Variants of a minibinder against ribonuclease H

The target was ribonuclease H from Chlorobium phaeobacteroides: MQKKIIVYTDGACSGNPGKGGWGALLMYGASTREISGYSPATTNNRMELSAAIEALETLKEPCIVHLYSDSSYLVNAINEGWLKRWTANNWKTAAKKSVENIDLWQKILTLIKLHDVTFHKVKGHSDNPYNNRCDELARQAIKNNR

The starting binder was: SDIFADPAERKRLKIIFAAFDAFAQNEKNERVKEEAVKLAKRLWSAPGSSKELLREIERELRRISPDPDIVSAAVAAARREYESR

Modelled complex:
Amino acid sequence: MQKKIIVYTDGACSGNPGKGGWGALLMYGASTREISGYSPATTNNRMELSAAIEALETLKEPCIVHLYSDSSYLVNAINEGWLKRWTANNWKTAAKKSVENIDLWQKILTLIKLHDVTFHKVKGHSDNPYNNRCDELARQAIKNNR
Amino acid sequence: SDIFADPAERKRLKIIFAAFDAFAQNEKNERVKEEAVKLAKRLWSAPGSSKELLREIERELRRISPDPDIVSAAVAAARREYESR
């Protein structure tokens, strides 16, 4: 019987490109885990994807996962079928340009085959304490690395 | 707590994911890809050292894929992750 995990993730970046950070909060019953990371030269979208990847890689077994993110980039790619379309279309956009961040999207594809993941959009800059905590973790990762 | 990986467990999982991500990118046969997912899930849940893991990944992938180039690429990806810091 697969365990049910609640995950919140967020990414931050001081430029595009620039110093970036990501944060994630994982919850299983009363147990919680906070993780974060830093990247010296990255983008906000890469940090949003990295947060999801790192959170899923923290789980020691296949799980049922409800992942909450304020990133339309991440959530819409999954929920509106863009990721599926990209894999079928040799990673080209409708404008026939190469999709950005293919390396991270391929990791996400692998992880969502191993876990049963549902992606949920949350409103950014809201009173959601879990999303706000992930934003704080991401920003603190940047500060800790100047 | 018991569900969340420690750093050594994270490293093991990253090695597994590197192999199977590379395998899925190169393998065209959908049945073989489905078998690879089942294999990845078994390896994910099993204990073991990272060095023995590389040999196990290679052995098991050879059982499900006759294409030595695809298997070699997957093992190379796992080795890079094993050797990274």

All structures were predicted, and every change in binding was a computational model's assessment rather than a measurement.

1. The first variant had lysine in place of binder Arg10, which formed salt bridges with target Glu54 and Glu57. Predicted binding was about the same, and the starting design remained the running best. Lysine kept the Glu54 bridge and hydrogen-bonded to target Thr58, so either positive side chain seemed to suit this acidic patch.

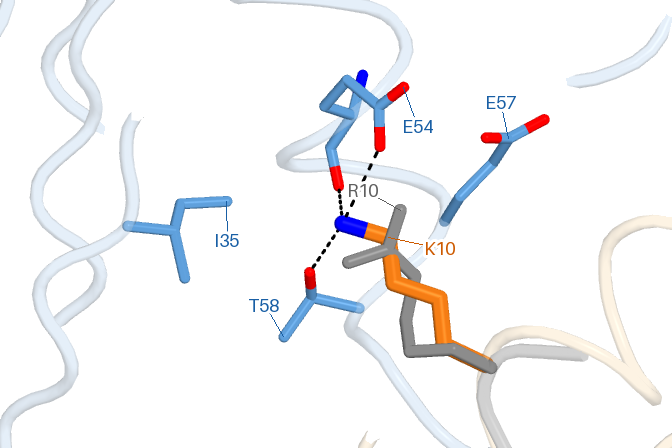
Lysine (orange) in place of binder Arg10 (gray), with target Glu54, Glu57 and Thr58 (blue). Each close-up shows one of several predicted models, with close polar atoms joined by dashes; the text follows the consensus of the predictions, so the two can differ.

2. Lysine in place of Arg10 came next with valine in place of Phe17 and threonine in place of Asp21. Phe17 had rested against target Glu57, Leu111 and Leu114, while Asp21 touched Gln106 and hydrogen-bonded to Thr110. The variant outperformed the start in silico and became the running best. Val17 met target Lys107, Thr110 and Leu111, and Thr21 kept the aspartate's contacts while adding Lys107. Since Lys10 alone had been neutral, these compact, branched residues probably helped, though their contributions could not be separated.

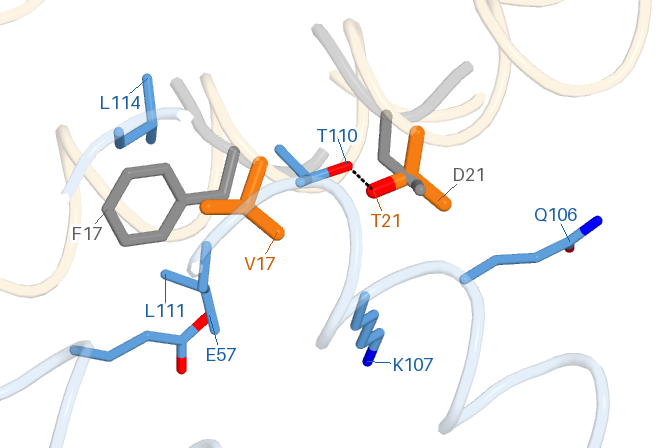
Valine and threonine in place of binder Phe17 and Asp21, near target Gln106, Lys107, Thr110 and Leu111.

3. Aspartate went in place of binder Glu9, which lay against target Lys60. The variant was level by the score and was not kept. The shorter acid still reached Lys60, which may explain the tolerance.

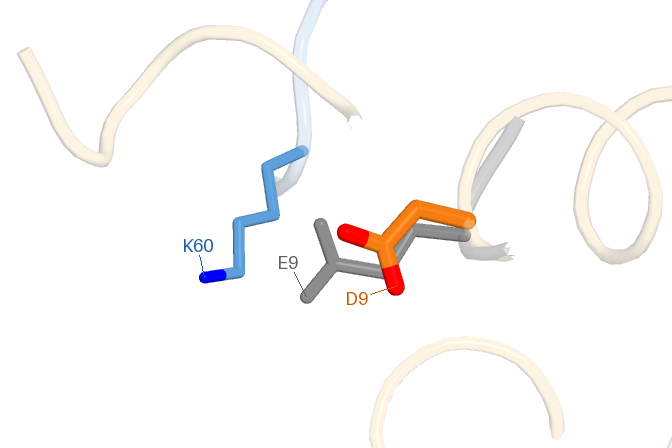
Aspartate in place of binder Glu9, beside target Lys60.

4. Threonine stood in place of binder Ser1, which only grazed target Tyr28 and Ser31. Predicted binding was weaker. Threonine made similarly faint contact, leaving no clear local explanation, although binder Phe4 lost target Thr32 and binder Lys10 lost its hydrogen bond to Thr58.

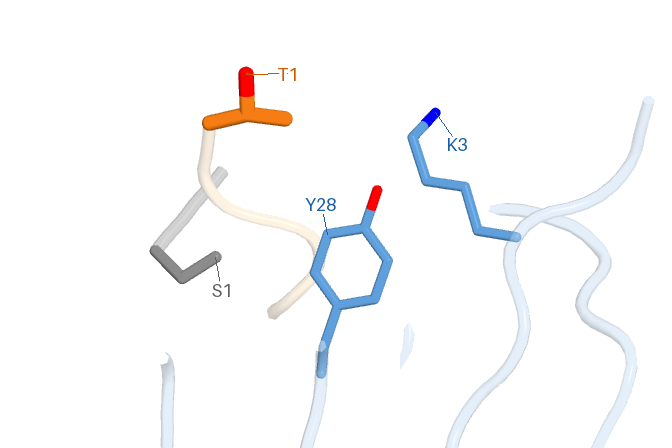
Threonine in place of binder Ser1, near target Lys3 and Tyr28, with the old binder overlaid on the new pose.

5. Alanine was put in place of binder Asp2, which held target Lys60 through a salt bridge and a backbone hydrogen bond. There was no appreciable predicted change, and Asp2 stayed. Alanine preserved the backbone bond, suggesting that the salt bridge was dispensable.

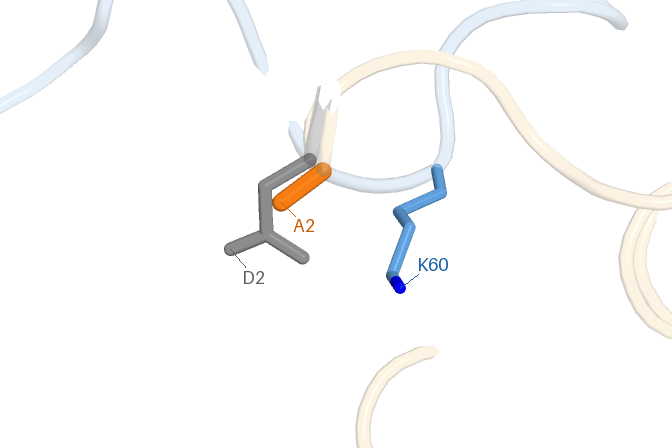
Alanine in place of binder Asp2, beside target Lys60.

6. Histidine went in place of binder Trp44, whose rings contacted target Lys60, Glu61, Pro62, Leu114 and His115. The predicted loss was large. The binder could no longer be placed reliably on the target, perhaps because a smaller, more polar ring suited this partly nonpolar site poorly.

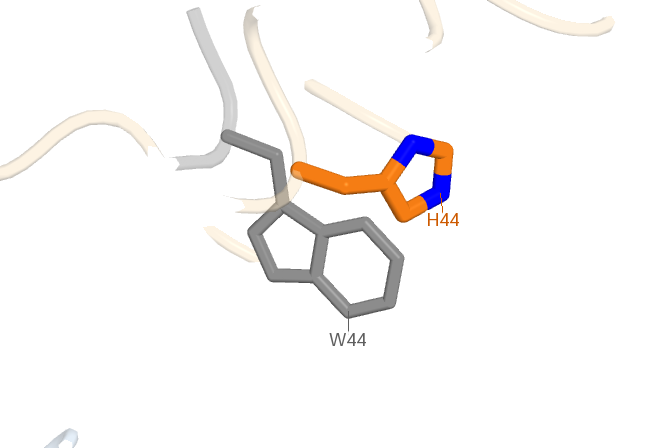
Histidine in place of binder Trp44, with the old binder overlaid on the new pose.

7. This variant carried tyrosine in place of binder Lys10, which bridged to target Glu54, touched Glu57 and hydrogen-bonded to Thr58. It was inferior by the score. Tyrosine hydrogen-bonded to Glu54 and leaned on Glu57 and Thr58, but a bulky neutral ring was probably a poor trade for the salt bridge.

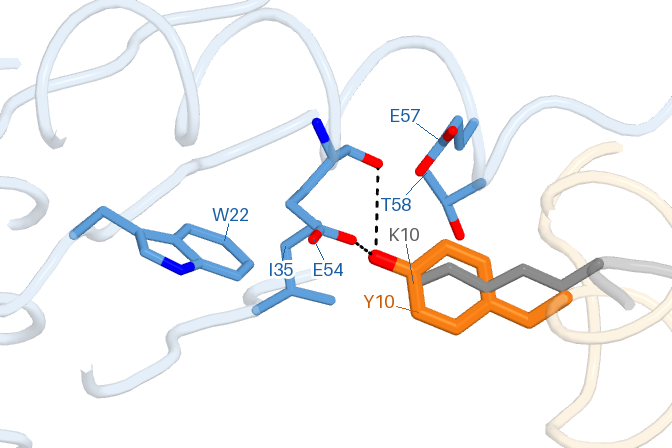
Tyrosine in place of binder Lys10, near target Glu54, Glu57 and Thr58.

8. Asparagine in place of binder Lys14 was paired with isoleucine in place of Ala40. Lys14 had formed salt bridges with target Glu54 and Glu57, while Ala40 scarcely reached Leu114. The pair underperformed in silico. Ile40 settled against Leu114, but Asn14 only brushed Glu57, so the lost charge pairing likely outweighed the added nonpolar contact.

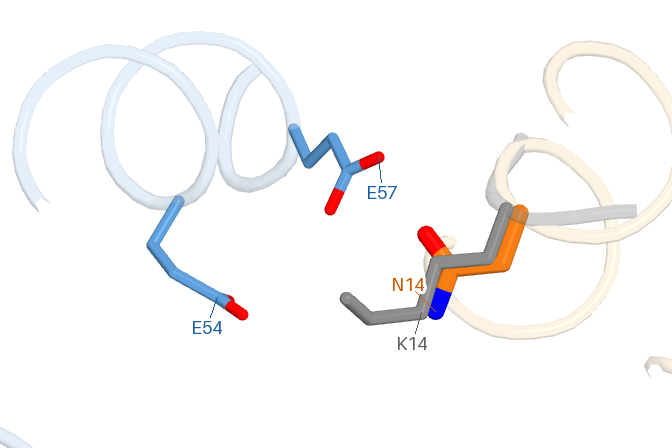
Asparagine in place of binder Lys14, near target Glu54 and Glu57.

9. The binder received valine in place of Phe4 and threonine in place of Val17. Phe4 had nestled among target Leu26, Ser31, Thr32, Arg33 and Leu59, and Val17 against Lys107, Thr110 and Leu111. A predicted loss followed. Val4 touched target Tyr28, Arg33 and Thr58 but missed the leucines, while Thr17 hydrogen-bonded to Glu57. An underfilled pocket, new polarity beside Leu111, or both could have been responsible.

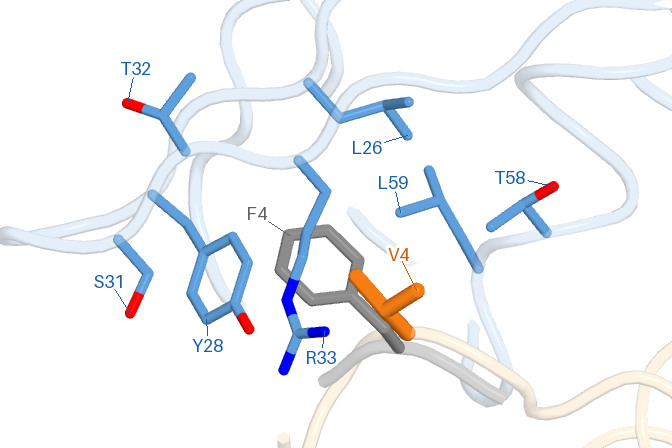
Valine in place of binder Phe4, among target Leu26, Tyr28, Arg33 and Leu59.

10. Three binder replacements came together: valine in place of Glu9, tyrosine in place of Thr21 and leucine in place of Trp44. The old residues had touched, respectively, target Lys60; Gln106, Lys107 and Thr110; and the patch around Pro62 and Leu114. Predicted binding was much weaker. No dependable arrangement of the complex emerged, and no single replacement could be blamed.

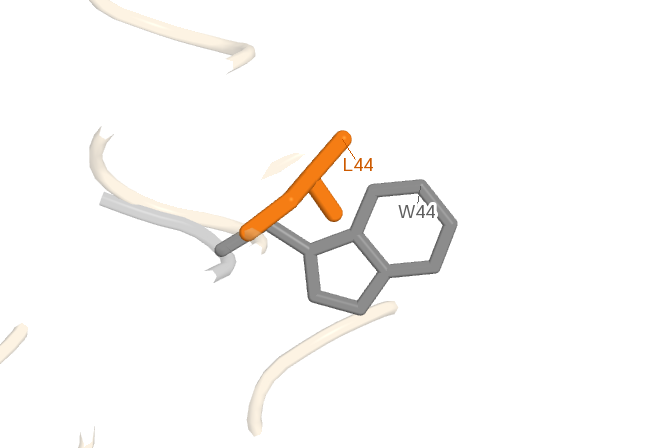
Leucine in place of binder Trp44, with the old binder overlaid on the new pose.

11. Tyrosine in place of binder Ser1 accompanied tryptophan in place of Ala40. Serine had skimmed target Tyr28 and Ser31, and alanine Leu114. The variant roughly tied the running best in silico and was set aside. Tyr1 touched target Lys60 and hydrogen-bonded to Glu61, while Trp40 covered Thr110, Lys113 and Leu114. Losses elsewhere, including binder Val17's contact with Thr110, may have offset these additions.

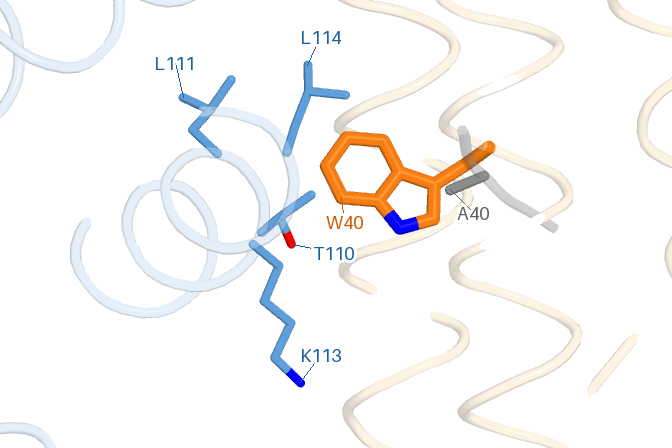
Tryptophan in place of binder Ala40, near target Thr110, Lys113 and Leu114.

12. Next, the binder had serine in place of Ala5, arginine in place of Lys10 and isoleucine in place of Val17. On the target, Ala5 had contacted Thr58 and Lys60; Lys10, Glu54, Glu57 and Thr58; and Val17, Lys107, Thr110 and Leu111. By the score, this was inferior. Ser5 added a hydrogen bond to the Thr58 backbone, Arg10 kept the Glu54 bridge, and Ile17 exchanged Lys107 for Glu57. Binder Lys14 lost its own bridge to Glu54, possibly contributing to the decline.

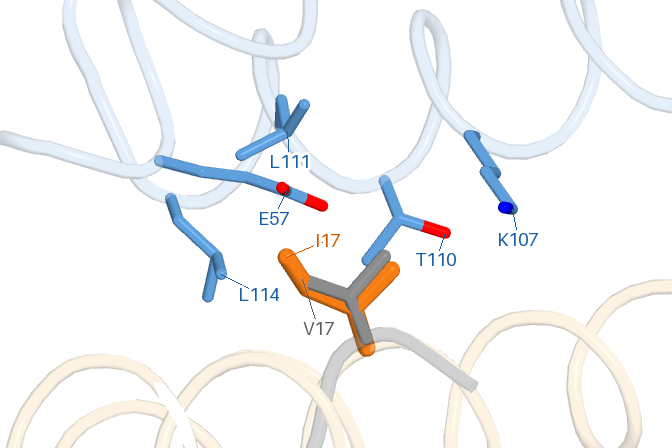
Isoleucine in place of binder Val17, near target Glu57, Lys107, Thr110 and Leu111.

13. Methionine went in place of binder Ala40, which hardly met target Leu114, and tyrosine in place of Trp44, which spanned Lys60 to Pro62, Leu114 and His115. Predicted binding held steady, and neither was retained. Met40 reached target Thr110 and Leu114, while Tyr44 kept most of tryptophan's contacts and hydrogen-bonded to the Leu59 backbone. Together they apparently compensated for the lost indole.

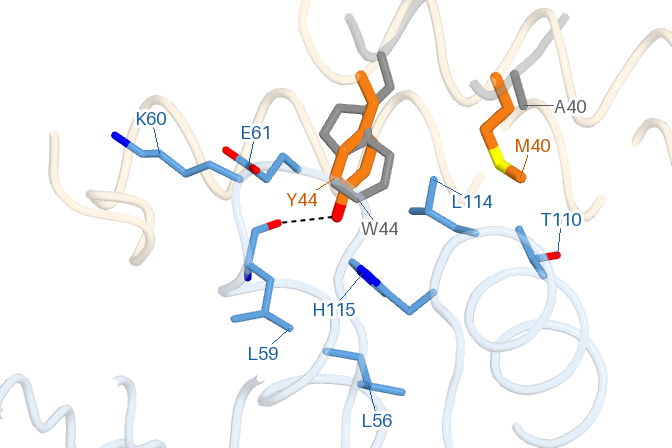
Methionine and tyrosine in place of binder Ala40 and Trp44, near target Leu59, Glu61, Thr110 and Leu114.

14. Isoleucine was tried in place of binder Trp44, which covered that same target patch. This brought a predicted gain and a new running best. Ile44 touched only target Glu61 and Pro62, but binder Phe4 gained target Met27, and binder Ala5 gained contacts with Arg33 and Thr58. A compact hydrophobic residue may have let the binder's opening loop seat better.

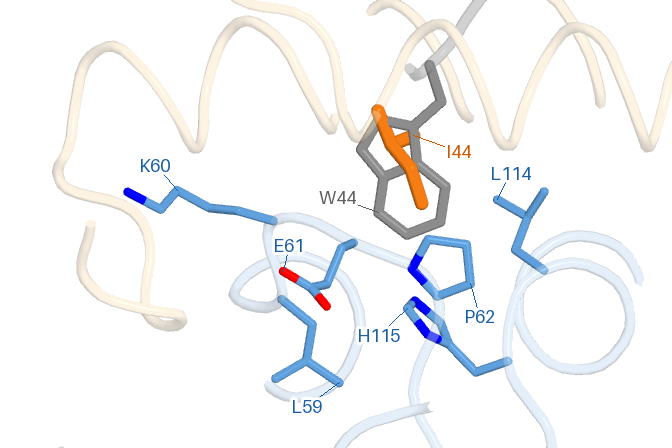
Isoleucine in place of binder Trp44, near target Glu61, Pro62 and Leu114.

15. Aspartate in place of binder Phe4 was combined with leucine in place of Lys10. Phe4 had occupied the pocket around target Leu26 and Leu59, and Lys10 had engaged Glu54, Glu57 and Thr58. The variant underperformed badly in silico. Its placement was too uncertain to read contacts from, but a charge in a nonpolar pocket and a greasy residue beside acids were both plausible causes.

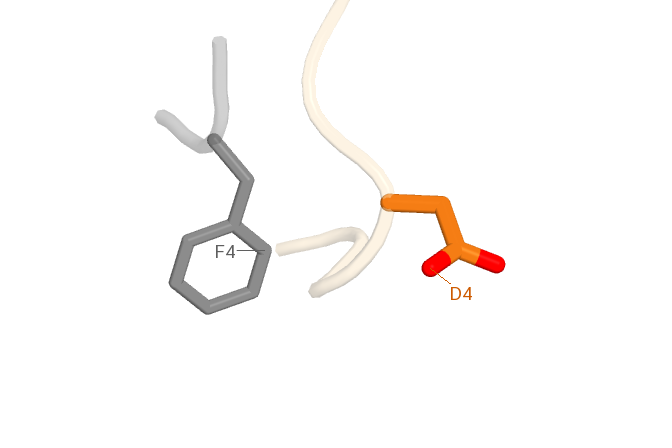
Aspartate in place of binder Phe4, with the old binder overlaid on the new pose.

16. The binder took asparagine in place of Lys10, the partner of target Glu54, Glu57 and Thr58, and glutamate in place of Val37, which touched target Lys113. Superior by the score, this became the running best. Asn10 hydrogen-bonded to the Glu57 backbone, so a positive charge there appeared unnecessary. Glu37 still lay against Lys113 and perhaps added electrostatic attraction, though no salt bridge was modelled and neither replacement was tested alone.

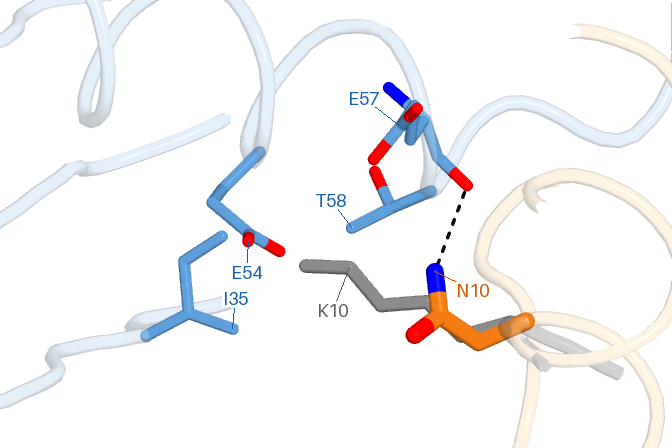
Asparagine in place of binder Lys10, near target Glu54, Glu57 and Thr58.

17. Serine in place of binder Ala5 came with tyrosine in place of Ile44. Alanine had contacted target Arg33, Thr58 and Lys60, and isoleucine Glu61 and Pro62. The result was a predicted loss. Ser5 added a hydrogen bond to the Thr58 backbone, and Tyr44 bonded to target His115 and the Leu56 and Leu59 backbones. However, binder Gln25 lost its bond to target Gln106 and binder Lys41 left Pro62, suggesting that the new bonds came at a cost.

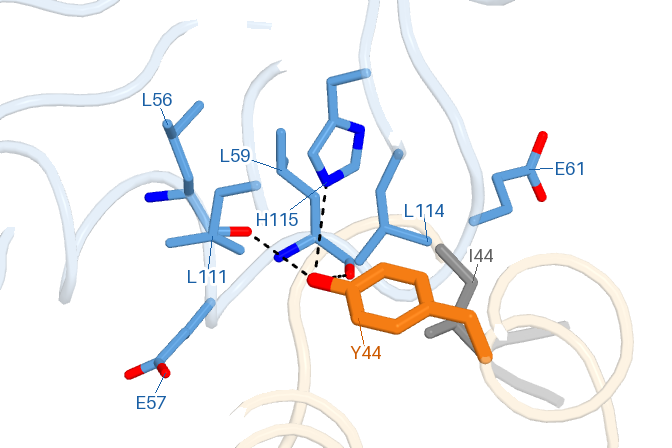
Tyrosine in place of binder Ile44, near target Leu56, Leu59, Glu61 and His115.

18. This variant had glutamine in place of Ala5, tyrosine in place of Glu37 and aspartate in place of Ile44. These binder residues had touched, respectively, target Arg33, Thr58 and Lys60; Lys113; and Glu61 and Pro62. Predicted binding was far weaker. Gln5 preserved alanine's contacts, but the binder shifted, Tyr37 found no stable partner, and Asp44 paired with target Lys107 while approaching the like-charged Glu57. Charge at a formerly hydrophobic position was a likely, though unisolated, cause.

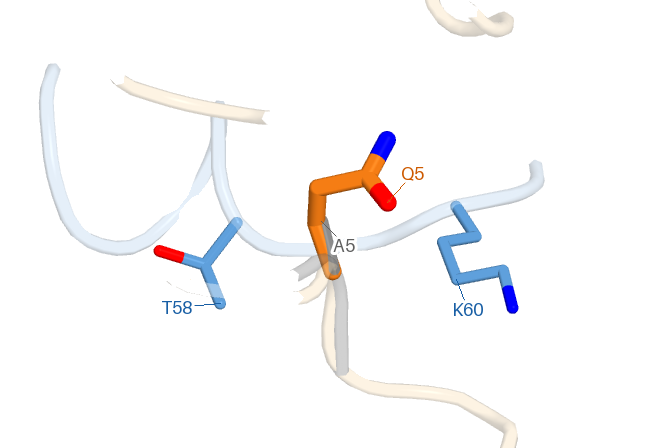
Glutamine in place of binder Ala5, beside target Thr58 and Lys60.

The overall best was variant 16, which carried Asn10, Val17, Thr21, Glu37 and Ile44. It far outperformed the start in silico, with a confidently predicted interface.

Its sequence was: SDIFADPAENKRLKIIVAAFTAFAQNEKNERVKEEAEKLAKRLISAPGSSKELLREIERELRRISPDPDIVSAAVAAARREYESR

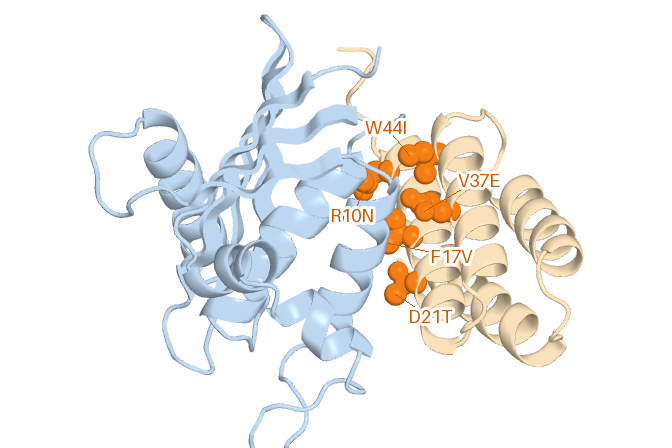
The final complex, with the target pale blue, the binder pale orange and side chains differing from the start as orange spheres.

Overall, the predictions favored a binder loop whose backbone hydrogen-bonded to target Arg33, Thr58 and Lys60, with a large hydrophobic residue, Phe4, reaching target Leu26 and Leu59. On the binder's first helix, they favored positive Lys14 facing target Glu54 and Glu57, a nonaromatic polar residue at position 10, and compact Val17 and Thr21 against the target helix around Lys107. On the second, they favored isoleucine at position 44 beside target Pro62 and, in combination with Asn10, glutamate at 37 near target Lys113.

They argued against threonine at binder position 1, tyrosine at 10 and histidine at 44. On the less direct evidence of combined replacements, they also discouraged shrinking or charging Phe4, neutralizing Lys14, or putting an acid at 44. Extra bulk at 40 and extra hydrogen bonds from 5 or 44 brought no predicted gain in the combinations tried.